Target, the NHL repeat containing protein from Rotaria magnacalcarata: MDNLRYLYVSDTGKYEVRKYQLKDKNGTLVAGGNGQGNGINQLHTPTYIYVDQQQNVYVSDSSNHRVMCCTQGAKQGSVIVGGNGSGAAANQFNGSGALNFDQHGNLYVVDFLNFRVQRFSLK

Starting nanobody binder, numbered sequentially along the chain: QVQLAESGGGLVQPGGSLRLSCSASGGIFIGSALGWYRQAPGKQRELVASIHDPGRVYTNYADSVKGRFTISRDNVEKRVYLEMNNLKPEDTAVYYCNALKNFDFYWGQGTQVTVSS

Modelled complex:
């Protein structure tokens, strides 16, 4: 097997996501890594991630009630959905959970304390 | 078969207390948000309380029950509880245990709570 694939690992204790090649013992920071917080370079409970074919990393930042997208090479993420405080409004989560995209590029995010799944059309 | 099973419902006087319990099969409990909904006759279901542990424990309560109801979970016995204190007639409803695992929803069969003199 040709072994140049990346492994992406979320680390809730370090508030970061890293990617690793087979021979890369330290990995490369791809999201967070600036302490626990709600800044665009920070994360709080980054348990769920999705990586697209362009290696953009989408992070469900559960305790900040938002989904971040971190493009390859960027020094900070952008909030793509949520980030408007915890709540039940259409632009809010109460704990963002698992996420995925359908074949049309719509983002689905579990909103676990509200017991719903929200769908977002992204550009 | 039944994947979520509620117990502890019954008839109680106003001001009284009840403790609801819900057992979950092992495949549903782990990794799930767990909660309680209630539905009074002729009304829509409402979320009463929810609990999830994605890295630390989080809870949520409907405004109508804050300070009176407490949700908790026992990860060893795979149970979720709702402790209901200072019950009022408006709390009368069928209470359903619920789980949300990834994108899948699970419901119990419900247990009746009646608060009446």

All structures and outcomes here are computational predictions of the interface, and none has been tested by experiment.

## Variant 1

With F103Y, predicted affinity decreases sharply. In the starting design, the first incumbent, Phe103 of CDR3 lies against the target's Ala98, Leu99, Asn100, Tyr108, Val110 and Val117. The tyrosine variant cannot be placed reliably, suggesting that this largely nonpolar strand surface has little room for an added hydroxyl.

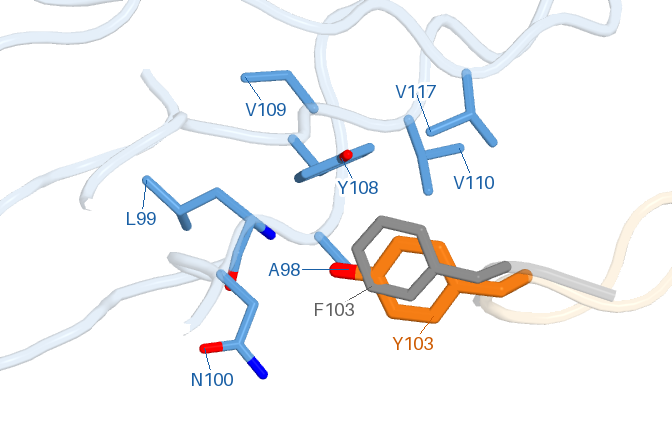
F103Y near target Ala98, Tyr108, Val110 and Val117, with the old side chain gray, the new one orange and target residues blue. Here and below, any dashes link polar atoms that lie close in one sampled model; the text goes by what most predictions agree on, which may be fewer bonds.

## Variant 2

I51P is expected to reduce affinity greatly. Ile51 of CDR2 only grazes target Leu113, yet with proline the binding geometry becomes uncertain. Proline removes a backbone NH and restricts the chain, so it may displace the binder's neighboring Ser50, which hydrogen bonds to the backbone of target Leu113.

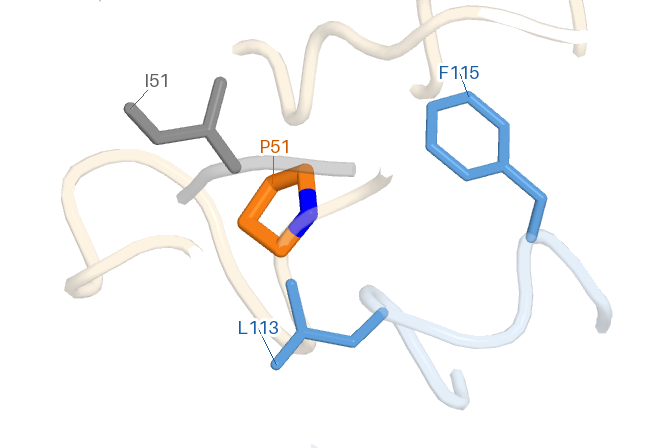
I51P laid onto the earlier pose, with target Leu113 and Phe115.

## Variant 3

G35L underperforms in silico by a wide margin. Gly35 of CDR1 is at the edge of contact with target Phe115, and the leucine variant has no dependable binding mode. The absence of a side chain here probably leaves space that the target's ring needs.

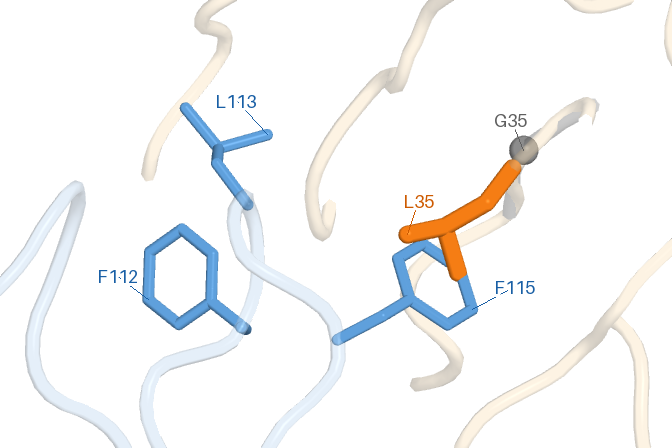
G35L laid onto the earlier pose, with target Phe112, Leu113 and Phe115.

## Variant 4

A33N is predicted to be strongly deleterious. The methyl group of CDR1 Ala33 rests against target Phe112 and Phe115, whereas asparagine yields no well-defined complex. A larger, polar amide is probably hard to accommodate beside these rings.

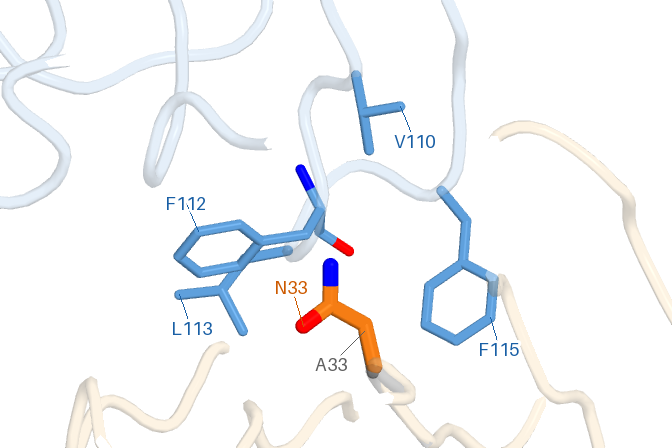
A33N laid onto the earlier pose, with target Phe112 and Phe115.

## Variant 5

L100R brings a large decrease in predicted affinity. Leu100 of CDR3 makes hydrophobic contact with target Val110 and Phe115, and the arginine variant's position on the target is unresolved. The cost of burying a long, charged side chain on this patch is a likely cause.

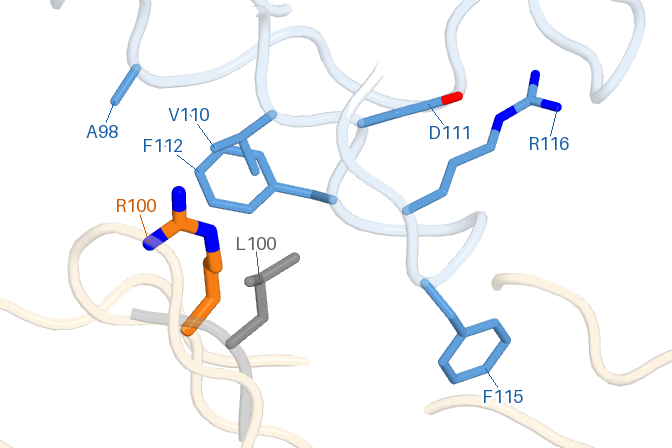
L100R with target Val110, Phe112 and Phe115.

## Variant 6

L34Y is predicted to be neutral. Both leucine and tyrosine at this CDR1 position make only marginal contact with target Phe115, so the side chain probably points away from the interface. The binder's Pro54 gains contact with target Thr45 and Ser62, to no evident benefit, and the edit is not kept.

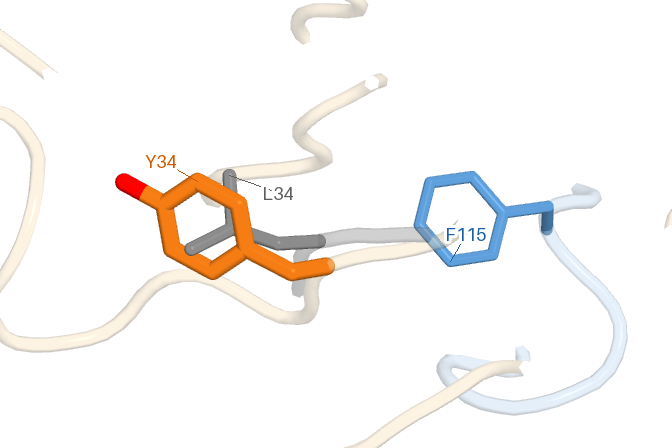
L34Y with target Phe115.

## Variant 7

For N102V, predicted affinity decreases steeply. Asn102 of CDR3 merely brushes target Ala98 and Val110, so its contacts do not explain why the valine variant lacks a credible placement. A β-branched, nonpolar residue may disturb the loop that presents the binder's Phe103.

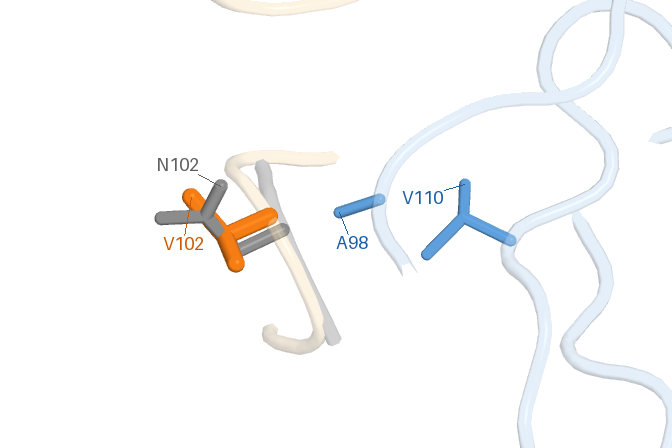
N102V with target Ala98 and Val110.

## Variant 8

P54T leaves predicted affinity essentially unchanged. Pro54 of CDR2 touches target Phe112 and hydrogen bonds through its backbone to target Thr47, while threonine only skims target Thr45 and Ser63. The binder's Leu100 now reaches target Phe112, which may offset the loss. The starting design remains the incumbent.

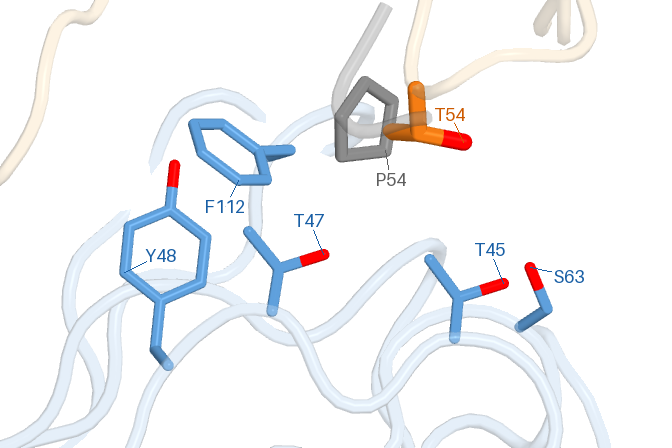
P54T with target Thr45, Thr47, Ser63 and Phe112.

## Variant 9

A33P is expected to reduce affinity severely. Alanine's fit against target Phe112 and Phe115 gives way to an uncertain complex. Proline is nonpolar, so polarity alone cannot account for the results at this position; extra bulk or a distorted backbone may be responsible.

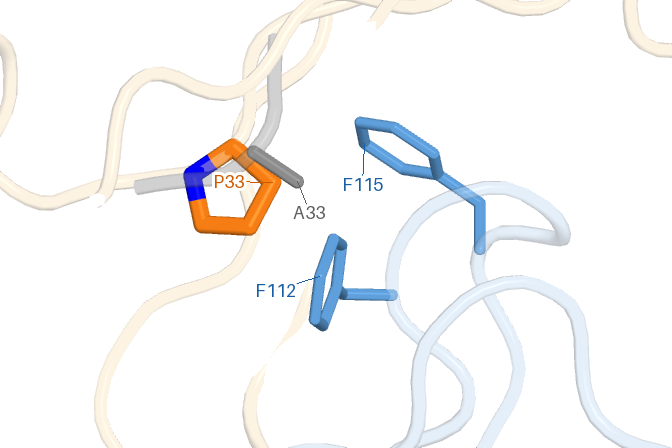
A33P with target Phe112 and Phe115.

## Variant 10

H52R performs on a par with the incumbent in silico and is not adopted. His52 of CDR2 leans on target Phe112, and arginine keeps that contact while extending to target Leu113. Its aliphatic stem can lie along nonpolar groups, but the added contact apparently offers no net gain.

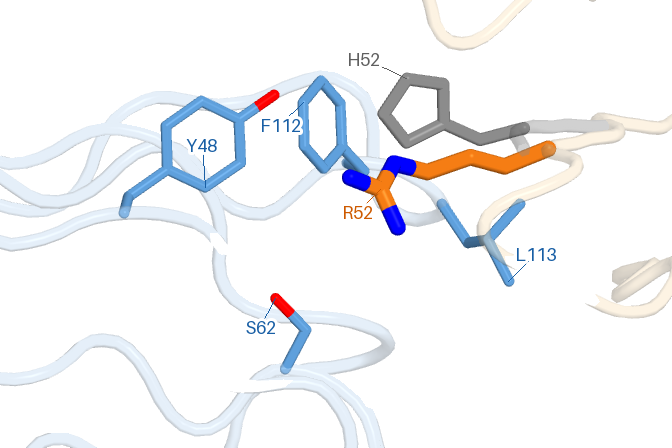
H52R with target Phe112 and Leu113.

## Variant 11

A33E is predicted to be highly deleterious. Glutamate would put a charge where alanine meets target Phe112 and Phe115, and no trustworthy binding mode emerges. Asparagine, proline and glutamate differ in chemistry but are all larger than alanine, which points to limited space.

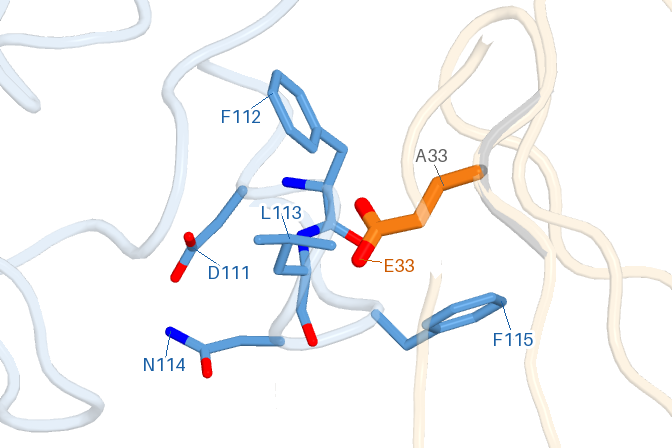
A33E laid onto the earlier pose, with target Phe112 and Phe115.

## Variant 12

F103W falls far short of the incumbent in predicted affinity. Phenylalanine's seat among target Ala98, Tyr108, Val110, Val117 and their neighbors is not reliably reproduced with tryptophan. Taken with the tyrosine result, this suggests a site closely matched to a plain phenyl ring.

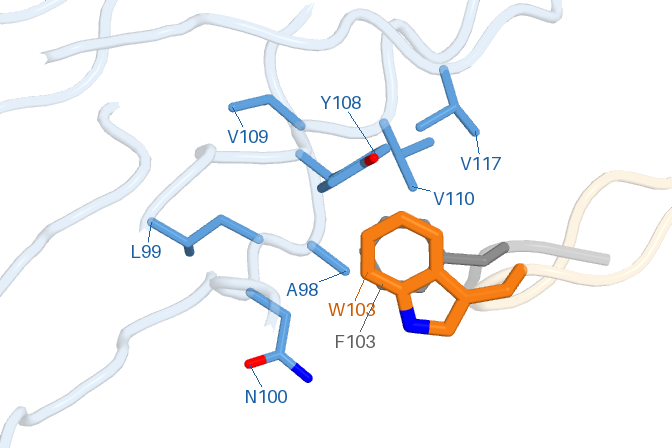
F103W with target Ala98, Tyr108, Val110 and Val117.

## Variant 13

With Y58L, predicted affinity increases, and this variant becomes the incumbent. Tyr58 of CDR2 hydrogen bonds to target Ser63; leucine gives up that bond and settles against target Leu113. Elsewhere, the binder's Pro54 gains target Thr45 and Ser62, and its Leu100 gains target Phe112. Those gains also appear in neutral variants, so the leucine pairing is the likelier cause, plausibly because it shields more nonpolar surface from water.

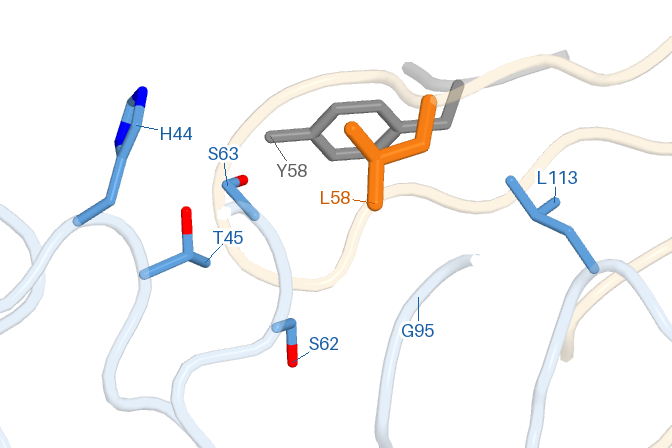
Y58L with target Ser62, Ser63 and Leu113.

## Variant 14

G55S, made on the Y58L incumbent, is expected to reduce affinity substantially. Gly55 of CDR2 lightly touches target Thr45 and Thr47, but serine keeps no stable contact. The adjacent binder residue, Pro54, loses target Thr45 and Ser62 as well as its backbone hydrogen bond to target Thr47. Glycine probably permits a loop conformation that serine disfavors.

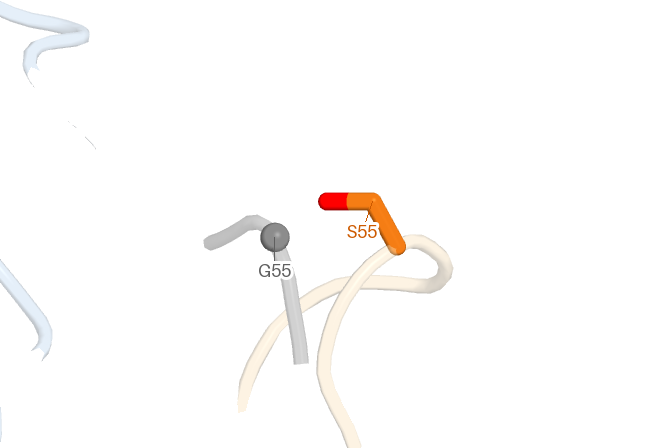
G55S with the old binder laid onto the new pose and no target residue close enough to be drawn.

## Variant 15

F103E underperforms the incumbent in silico. Of phenylalanine's broad footprint, glutamate retains only target Val117, and a new contact between binder framework Leu47 and target Phe115 does not compensate. A carboxylate probably cannot replace the ring's hydrophobic burial. The penalty is milder than for tyrosine or tryptophan, perhaps because glutamate can bend away, although the incumbent also differs.

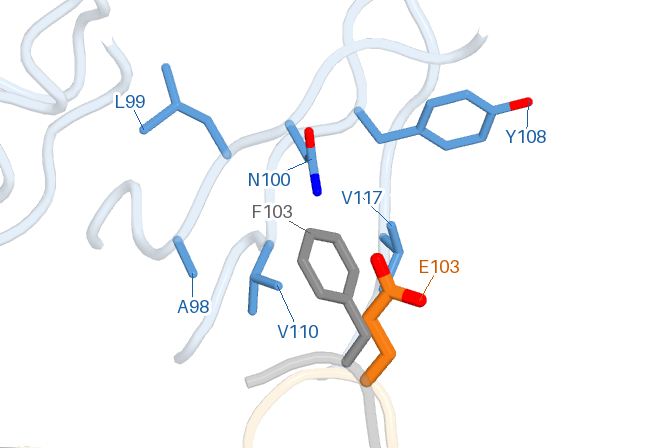
F103E with target Ala98, Tyr108, Val110 and Val117.

## Variant 16

H52W is expected to enhance affinity and joins Y58L in the incumbent. In the Y58L design, His52 touches target Phe112 and hydrogen bonds to target Tyr48. Tryptophan loses that bond but spreads across target Ser62, Gly95, Ser96, Phe112 and Leu113.

The binder's Pro54 gives up target Ser62 and its hydrogen bond to target Thr47, and binder framework Asn60 no longer packs against target Leu113. The broad indole appears to outweigh these losses, covering surface that neither histidine nor arginine fills.

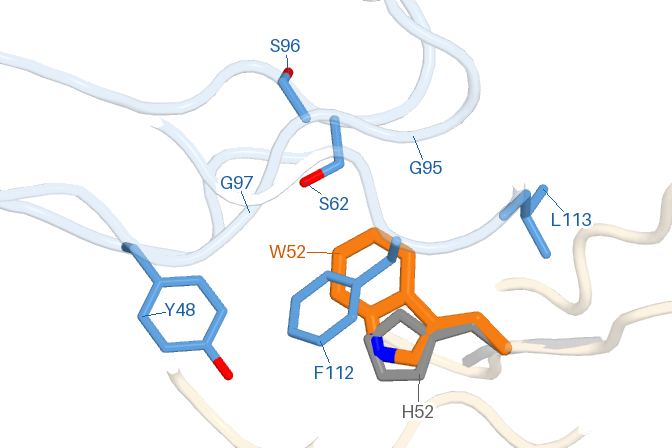
H52W with target Ser62, Gly95, Ser96, Phe112 and Leu113.

## Variant 17

N102D has no appreciable effect on predicted affinity, and the incumbent stands. Asparagine here makes only glancing contact with target Tyr48, Ala98, Val110 and Phe112, while aspartate hydrogen bonds to target Tyr48. Desolvating the charge may cancel the value of that bond. Unlike valine, aspartate preserves asparagine's shape and polar character, which may explain why it is tolerated.

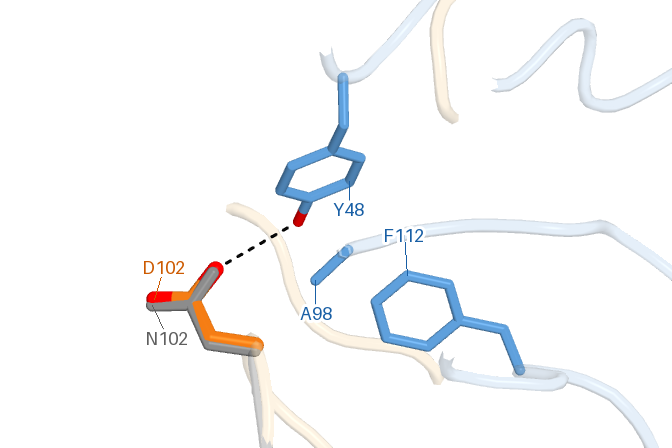
N102D with target Tyr48, Ala98 and Phe112.

## Variant 18

P54F is predicted to be neutral and is not carried forward. Phenylalanine keeps proline's contacts with target Thr45 and Thr47 and adds target Ser62. The binder's Trp52 also gains target Tyr48, and its Arg56 gains target Thr45. As threonine is likewise tolerated, this polar rim of the site seems fairly indifferent to the side chain.

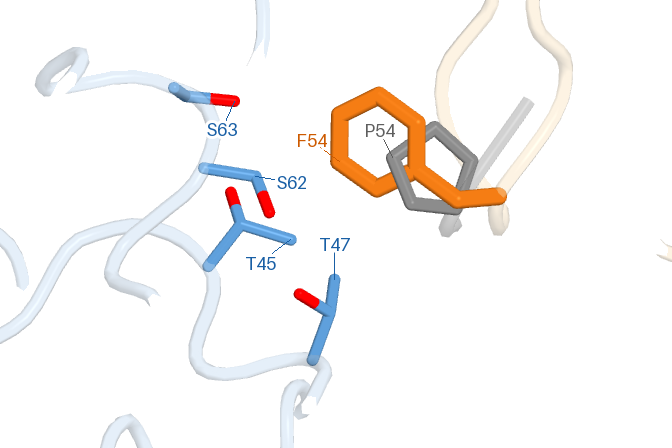
P54F with target Thr45, Thr47 and Ser62.

## Variant 19

F105D causes a large decrease in predicted affinity. Phe105 of CDR3 covers target Phe115, Arg116 and Val117, whereas aspartate holds no lasting contact. No salt bridge to target Arg116 appears, suggesting that this stretch of strand favors nonpolar coverage over a complementary charge.

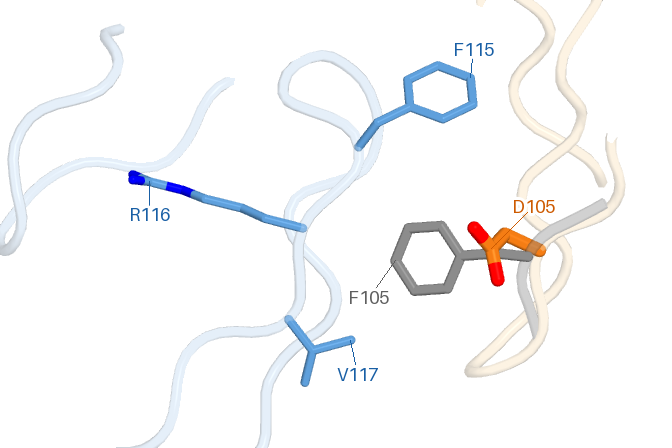
F105D with target Phe115, Arg116 and Val117.

## Final design and target preferences

The best design overall is H52W/Y58L: QVQLAESGGGLVQPGGSLRLSCSASGGIFIGSALGWYRQAPGKQRELVASIWDPGRVLTNYADSVKGRFTISRDNVEKRVYLEMNNLKPEDTAVYYCNALKNFDFYWGQGTQVTVSS

It greatly outperforms the starting design in silico, although its predicted interface is only moderately confident.

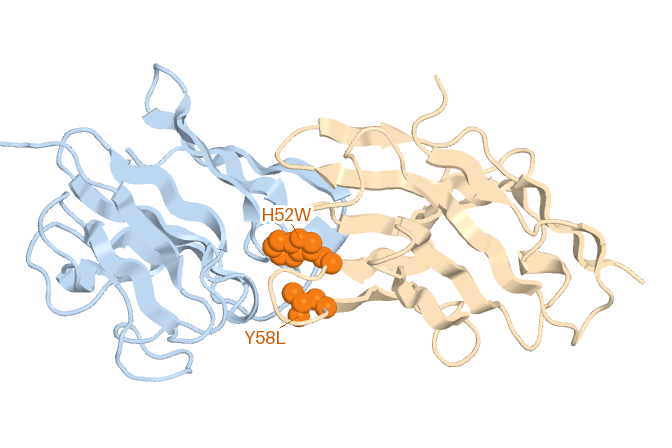
The whole final complex, with the target pale blue, the binder pale orange and the side chains changed by H52W/Y58L as orange spheres.

The predictions favor hydrophobic coverage of target Phe112, Leu113 and Phe115 and the adjoining strands. In CDR3, that means phenylalanine at binder position 103 against target Tyr108, Val110 and Val117, leucine at 100 against target Val110, Phe112 and Phe115, and phenylalanine at 105 along target Phe115 to Val117. Beside the target's rings, they favor keeping the binder's Ala33 and Gly35 small.

In CDR2, the predictions favor a broad aromatic side chain at 52 and an aliphatic one at 58, both reaching target Leu113, even at the cost of hydrogen bonds. The final model retains hydrogen bonds from binder Ser50 and Asn60 to the backbone of target Leu113, and from binder Arg56 to target His44, though no variant tests these positions. Binder positions 34 and 54 accept the substitutions tried, and 102 accepts asparagine or aspartate.

The edits to avoid, according to the predictions, are charges at binder positions 100, 103 and 105, larger rings at 103, and added bulk at 33 or 35. Proline at 51, serine at 55 and valine at 102 are also disfavored, probably because residues with little target contact can still set the shape of the binding loops.